Side-chain replacements in an antibody Fv against a bacterial DUF721 protein

The starting design was an antibody Fv that could not be placed with confidence on its target, a bacterial DUF721 domain-containing protein. All structures and binding changes described here came from computer prediction, not from laboratory measurement.

Target: MKKKMKDIHSVSSVWKDCSFSGKYDIDEFAVNKKKFIVYVPSGIIKKDIEMNSAAMLRELNGKLPGRCAVSAIEVKVRRR

Starting design: VH: QITLKESGPTLVKPTQTLTLTCTFSGFSLSTSDVVVSWIRQPPGKALEWLASIFHKILKLYNPSLKSRLTVTKDTSKNQVVLTMTNMDPVDTATYYCARMERGKFAYWGQGTLVTVSS VL: DIQMTQSPSSLSTSVGDRVTITCRASQDIDKLLAWYQQKPGKAPKLLIYDATTLQSGVASRFSGSGSGTDFTFTISSLQPEDVATYFCQQSYDYPTTFGQGTKLEIK

Predicted complex (target, then binder):
């Protein structure tokens, strides 16, 4: 089996390269069934991401290999 | 008008390091979210992707050549630079820089033929 | 790595003929396949992306079809300016890989 760990396979690594990533201080992510899940500390941030999610999705998928393309950005508030 | 142009030596000797520069016009590396790639084509053979440099921190290299390749950018000069170490006659090829969008290449430089021979 | 296999390796036909070139991927690449035209001494020109979508400014006689592993590129009526080498490319995974090309000539 060839050992081919590619940094670009991680959706979170590509997210950090995107133009919009500096606006949000996010360090927790998940991928489930082609959805990129982003955990945020407040509903204000959640709404901001949701309002911009189409543009964010286009930039994100433009950098990902096709097999890693995600169908949606899903935002969850994690209260702690 | 988006343009890309490769520059660098056309002849290198075996074991030497190749340095190629891609210069852009029509967009800015500092403000544009673009991915720049290097692709080579040996005479009469298939294109081979070498490396891509992304907007902020990401760089990707073809795993078969990763130990020999370095890609960097100089946003002040609107340039991307490829270095490839330990050149060998089998590395003789036309080297292209190209702008990558969703894994595809609609904008290419003219290419520069690099011959590796003693 | 995903291997891209083209056939035929070369093709000679007449102006006005229908040309068909095939590309086979070593694994399922969905529809993430592009076709390029390359003339001697020139960089490749993107013709078709996502298997079927014509790039802006490209003549309508060029078309593509397929998904999964088997893809077809068609020129509906060959023109003299279509003499070139044609390549497929998969953008499904890194490294992105190219077919070895089909050289198209006129009899």
């Amino acid at each position: 089996m060839k050992k081919k760990m590619k940094d670009i396979h991680s959706v979170s690594s590509v997210w950090k390269d995107c133009s919009f990533s500096g606006k949000y201080d996010i360090d927790e992510f998940a991928v489930n069934k082609k959805k990129f899940i982003v955990y945020v500390p407040s509903g204000i941030i959640k709404k901001d991401i949701e309002m911009n999610s189409a543009a964010m999705l286009r930039e994100l998928n433009g950098k990902l290999p096709g097999r890693c393309a995600v169908s949606a950005i899903e935002v969850k508030v994690r209260r702690r | 008008q988006i343009t890309l142009k490769e520059s660098g030596p056309t002849l290198v000797k075996p074991t030497q390091t190749l340095t190629l520069t891609c210069t852009f016009s029509g967009f800015s590396l500092s403000t544009s979210d673009v991915v720049v790639s290097w692709i080579r084509q040996p005479p009469g053979k298939a294109l081979e992707w070498l490396a891509s440099i992304f907007h902020k921190i990401l760089k990707l290299y073809n795993p078969s050549l990763k130990s020999r390749l370095t890609v960097t950018k100089d946003t002040s000069k609107n340039q991307v630079v490829l270095t490839m170490t330990n050149m060998d006659p089998v590395d003789t090829a036309t080297y292209y820089c190209a702008r990558m969008e969703r894994g595809k290449f609609a904008y290419w430089g003219q290419g520069t033929l690099v011959t590796v021979s003693s | 790595d995903i291997q891209m296999t083209q056939s035929p390796s070369s093709l000679s036909t007449s102006v006005g003929d229908r040309v068909t070139i095939t590309c086979r991927a070593s694994q399922d690449i969905d529809k993430l396949l592009a076709w390029y035209q390359q003339k001697p001494g020139k960089a490749p020109k993107l013709l078709i992306y996502d298997a079927t979508t014509l790039q802006s400014g490209v003549a309508s006689r060029f078309s593509g079809s397929g998904s999964g592993t088997d893809f077809t590129f068609t020129i509906s009526s060959l023109q003299p300016e279509d003499v070139a080498t044609y390549f497929c490319q998969q953008s499904y995974d890194y490294p992105t890989t190219f077919g070895q090309g089909t050289k198209l000539e006129i009899k």

Residues are numbered sequentially along each chain, not by an antibody numbering scheme.

The first mutant carried heavy R102F in CDR-H3, where Arg102 had no reliable contacts to inspect. Computed binding went up sharply, and the mutant became the current lead. The Fv now had a defined position, with Phe102 lying against target Arg58, Asn61 and Gly62 and sharing a main-chain hydrogen bond with Gly62. Removing a long, positive side chain near target Arg58 may have mattered as much as adding the ring.

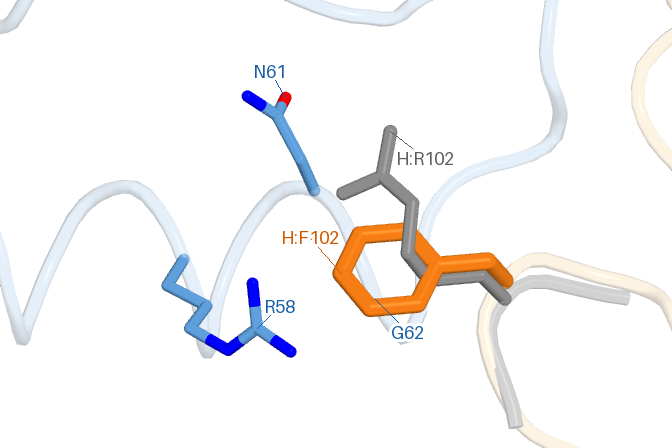
Heavy R102F is shown with the old side chain in gray, the new one in orange, and target Arg58, Asn61 and Gly62 in blue. Dashes in these pictures mark polar contacts in a single prediction; the text follows the consensus of the predictions, so the two can differ.

Heavy F102Y added a hydroxyl to the ring that touched those three target residues. The calculation strongly disfavored it, and Phe102 stayed. The complex lost its defined arrangement, suggesting that this site accommodated a large side chain poorly when its tip was polar.

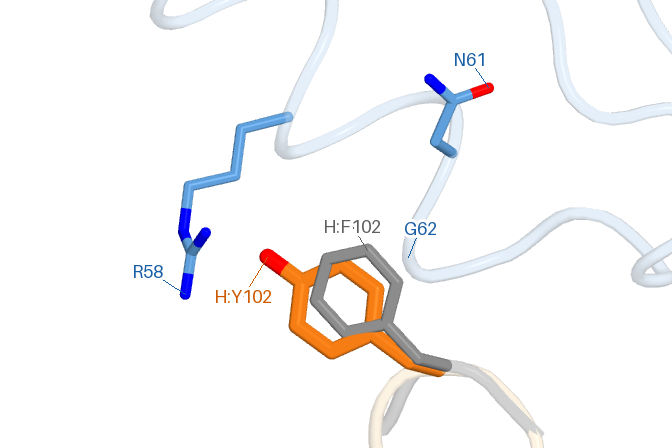
Heavy F102Y is overlaid on the lead's pose beside target Arg58, Asn61 and Gly62.

In CDR-L1, light L32R replaced a leucine that rested on target Gly66. This was expected to reduce affinity and was not kept. Arg32 still touched Gly66, as light Tyr92 now did, and heavy Asp33 no longer sat near the like charge of target Asp17. However, heavy Phe102 lost its hydrogen bond to target Gly62. A positive charge near target Arg67 may have shifted the fit.

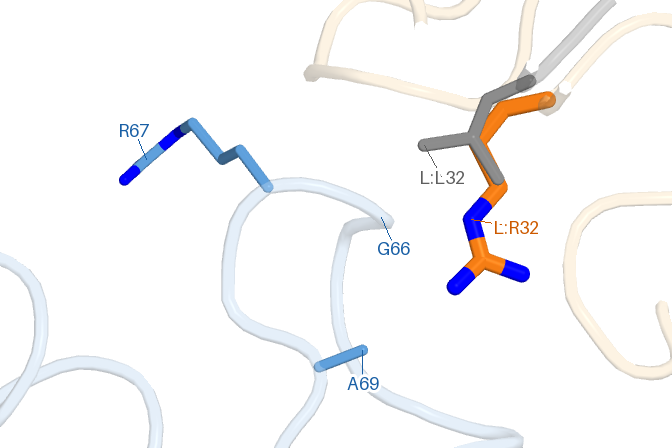
Light L32R appears with target Gly66, Arg67 and Ala69.

Light Y92D changed a CDR-L3 tyrosine that lay against target Arg67 and formed main-chain hydrogen bonds with Gly66 and Arg67. Predicted binding fell steeply, and no dependable pose remained. Although aspartate can pair with arginine, the broad ring was probably better at holding this loop against the target.

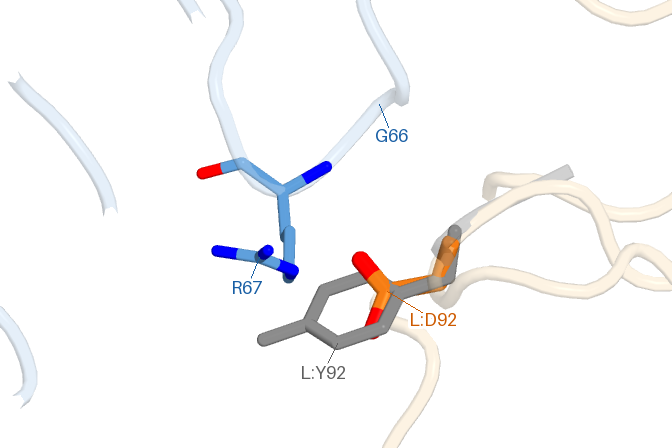
Light Y92D is superimposed on the lead's pose near target Gly66 and Arg67.

In CDR-H2, heavy H55K replaced a histidine whose backbone hydrogen-bonded to target Asp17. The replacement was expected to hurt badly, and the placement of the Fv became uncertain. Lysine has the same backbone groups, so its length or charge may have disturbed the way the loop presented them.

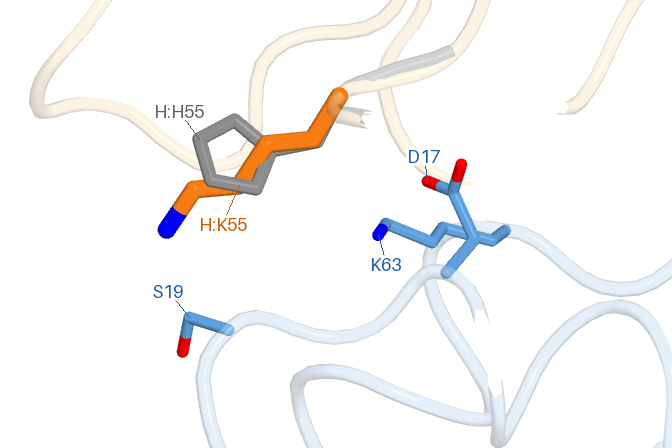
Heavy H55K is laid onto the lead's pose with target Asp17, Ser19 and Lys63.

Light Y92T put a small, neutral residue in place of the tyrosine that engaged target Gly66 and Arg67. It was predicted to diminish binding greatly, and no clear binding geometry emerged. Since threonine fared like aspartate, loss of the ring was a likelier cause than charge alone.

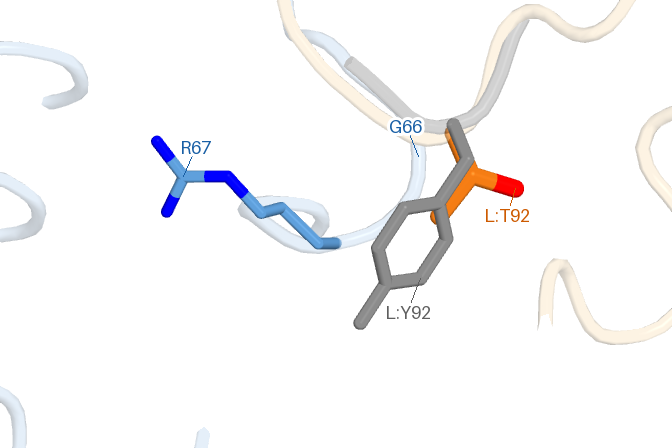
Light Y92T is shown beside target Gly66 and Arg67.

Heavy I57R altered another CDR-H2 residue that bonded to target Asp17 through its backbone. Computed binding dropped sharply, leaving the Fv without a trustworthy position. A nearby acidic residue was thus no guarantee that arginine would fit, perhaps because the target as a whole is rich in lysine and arginine.

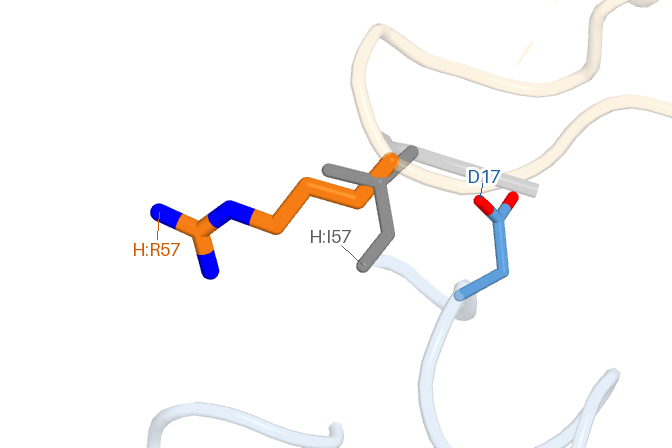
Heavy I57R is overlaid on the lead's pose next to target Asp17.

Light S91M enlarged a CDR-L3 serine that shared a main-chain hydrogen bond with target Gly66. The mutant was heavily disfavored by the calculation and could not be positioned reliably. The backbone contact did not explain this, though methionine may have crowded the neighboring loops.

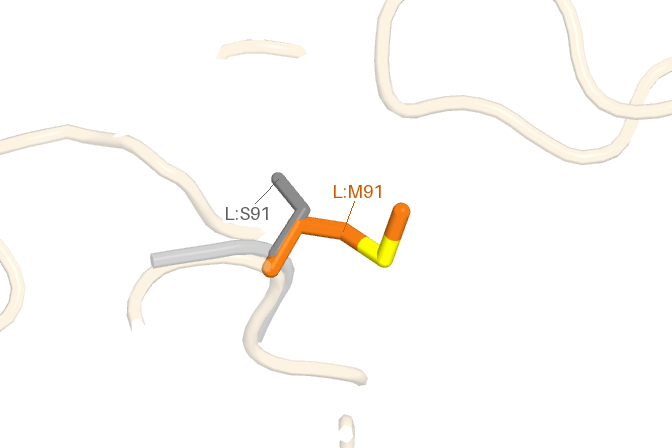
Light S91M is laid onto the lead's pose, with no target residue close enough to be drawn.

Heavy K56S shortened a lysine that leaned on target Asp17, bonded to it through the backbone, and reached the main chain of target Cys18 with its side chain. A large loss of affinity was predicted, and the pose became unreliable. Serine was presumably too short to supply the lysine's hydrogen bond. The current lead still carried only heavy R102F.

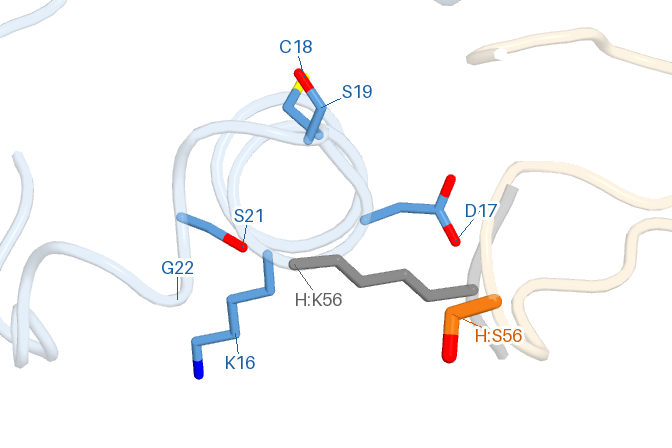
Heavy K56S is superimposed on the lead's pose among target Lys16, Asp17, Cys18, Ser19, Ser21 and Gly22.

Light L32Y exchanged the leucine on target Gly66 for an aromatic residue. This was expected to enhance affinity, and it was carried into the current lead. Tyr32 kept the Gly66 contact, and light Tyr92 joined it there. Farther away, heavy Asp33 gained a hydrogen bond to the backbone of target Ser19, and heavy Val35 met target Lys63. Glycine leaves the main chain exposed, and a flat ring covering it may have seated the whole Fv better.

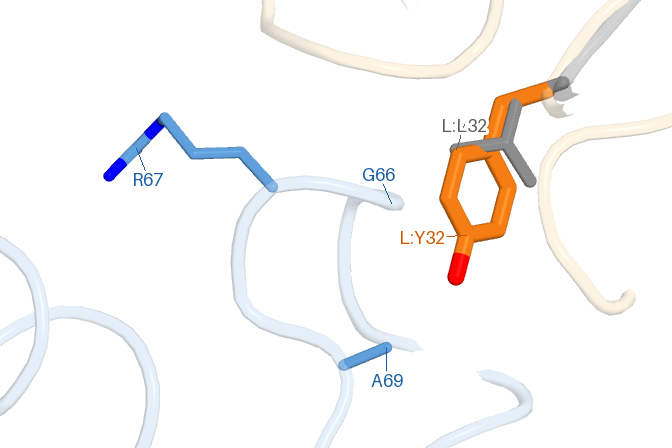
Light L32Y appears with target Gly66, Arg67 and Ala69.

Heavy I57D put an acid in place of the isoleucine whose backbone bonded to target Asp17. The calculation favored it, making this mutant the current lead. Asp57 retained the bond, while heavy Asp33 stopped pressing on target Glu59, so the contacts offered no clear explanation. Negative charge may have suited this basic target, which would also fit the result with arginine.

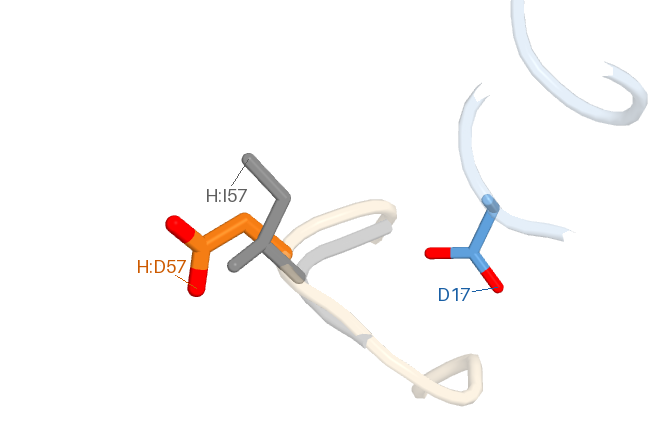
Heavy I57D is shown next to target Asp17.

Heavy F102S removed the ring that lay against target Arg58, Asn61 and Gly62. Computed binding was essentially unchanged, and the current lead kept phenylalanine. Ser102 gave up the packing but preserved the main-chain bond to Gly62. In this background, at least, the ring appeared dispensable, suggesting that arginine and tyrosine had interfered through their long, polar-tipped side chains.

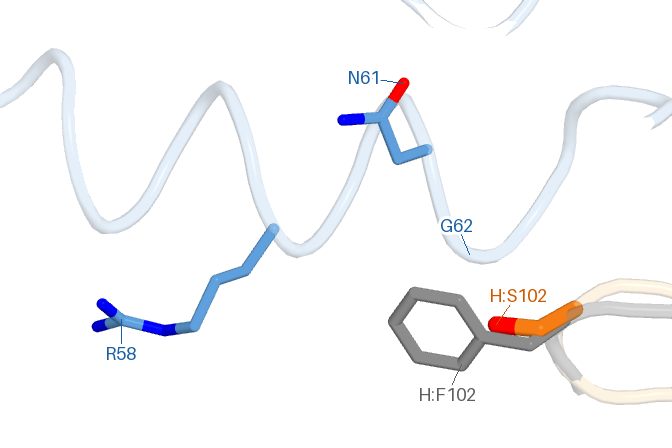
Heavy F102S is drawn with target Arg58, Asn61 and Gly62.

Heavy K56V replaced a lysine that by now hydrogen-bonded to target Ser21 and the backbones of Lys16 and Cys18, besides contacting Asp17. It was predicted to diminish binding severely. Val56 held only the Asp17 contacts. Heavy Asp33 also lost its bond to target Ser19, heavy His55 parted from that serine, and heavy Val35 left target Lys63. As with serine at this position, the likely problem was the absence of an amine on a long arm.

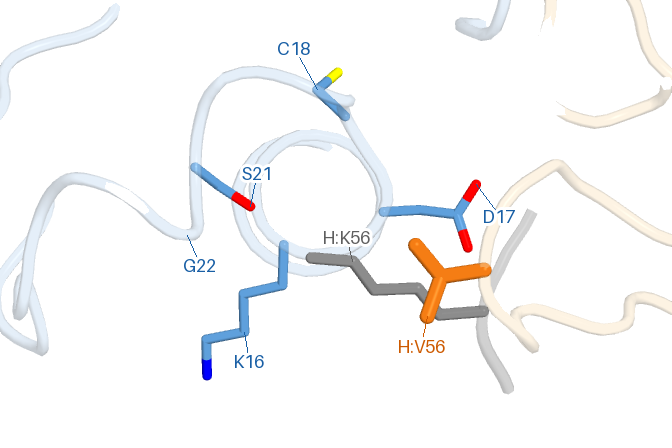
Heavy K56V appears among target Lys16, Asp17, Cys18, Ser21 and Gly22.

Heavy D33I changed a CDR-H1 aspartate in mixed surroundings. It touched target Ser19 and Lys63, bonding to the backbone of the first and forming a salt bridge with the second, but also lay near the acidic Asp17 and Glu59. Computed binding went down. Ile33 rested on Ser19 and Glu59 without either polar bond, while heavy Val35 lost target Lys63 and heavy Lys56 lost target Ser21. The aspartate's bonds apparently outweighed any repulsion.

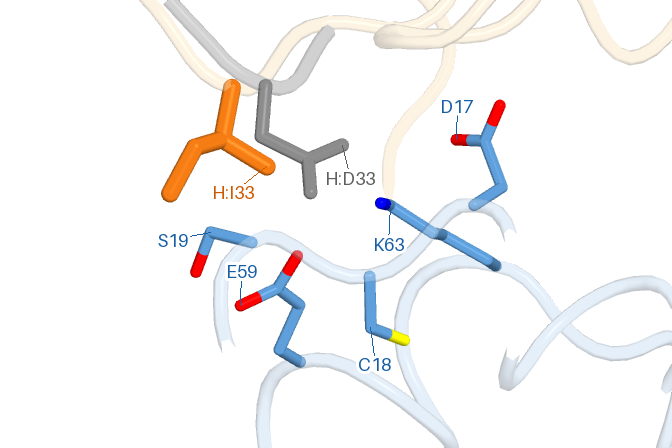
Heavy D33I is shown with target Asp17, Cys18, Ser19, Glu59 and Lys63.

Heavy H55G stripped the side chain from a histidine that now touched target Ser19 as well as bonding to Asp17. This was expected to hurt. Gly55 kept the backbone bond but not the Ser19 contact, heavy Asp57 lost its bond to Asp17, and heavy Asp33 no longer packed against target Lys63. Taken with the lysine result, this suggested that histidine helped shape the loop.

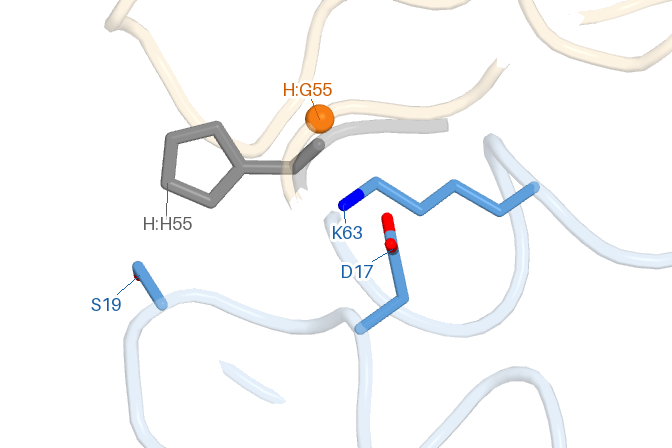
Heavy H55G is drawn beside target Asp17, Ser19 and Lys63.

Light Y92F removed the hydroxyl from the tyrosine lying on target Gly66 and Arg67. Predicted affinity stayed about level, and the current lead was retained. Phe92 preserved the packing and main-chain bonds, and heavy Asp33 regained contact with target Glu59. Set beside aspartate and threonine, phenylalanine pointed to the ring as the useful part of tyrosine.

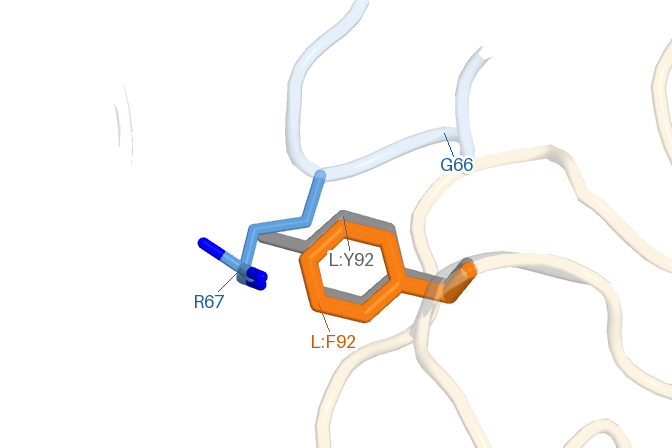
Light Y92F appears beside target Gly66 and Arg67.

The best design overall combined heavy I57D+R102F with light L32Y. Its computed binding was far better than that of the start, and its interface was modelled with confidence.

Final design: VH: QITLKESGPTLVKPTQTLTLTCTFSGFSLSTSDVVVSWIRQPPGKALEWLASIFHKDLKLYNPSLKSRLTVTKDTSKNQVVLTMTNMDPVDTATYYCARMEFGKFAYWGQGTLVTVSS VL: DIQMTQSPSSLSTSVGDRVTITCRASQDIDKYLAWYQQKPGKAPKLLIYDATTLQSGVASRFSGSGSGTDFTFTISSLQPEDVATYFCQQSYDYPTTFGQGTKLEIK

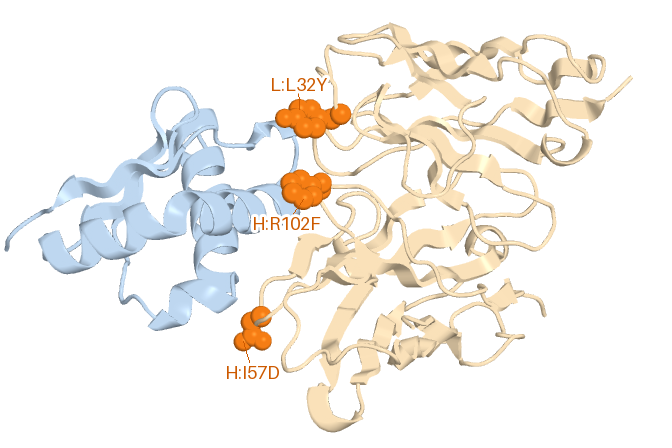
The whole final complex is shown with the target in pale blue, the binder in pale orange, and side chains that differ from the start as orange spheres.

The predictions favored a binder that held two patches of this target, often through main-chain hydrogen bonds. At the patch around target Asp17, heavy residues 55 to 58 offered their backbones, and the preferred side chains were histidine at 55, a long-reaching lysine at 56 and aspartate at 57. An aspartate at heavy 33 linked the two patches through target Ser19 and Lys63.

At the patch from target Arg58 to Arg67, the calculation favored aromatic rings at light 32 and 92, a small serine at light 91, and either phenylalanine or serine at heavy 102. Heavy Phe54 on target Lys63, light Tyr94 on target Pro65 and a salt bridge from light Asp93 to target Arg67 also lined the modelled interface, but were not varied. The predictions argued against new positive charges in the contact loops, tyrosine at heavy 102, bulk at light 91, and giving up the heavy Lys56 amine, the heavy Asp33 carboxylate, or the rings at heavy 55 and light 92.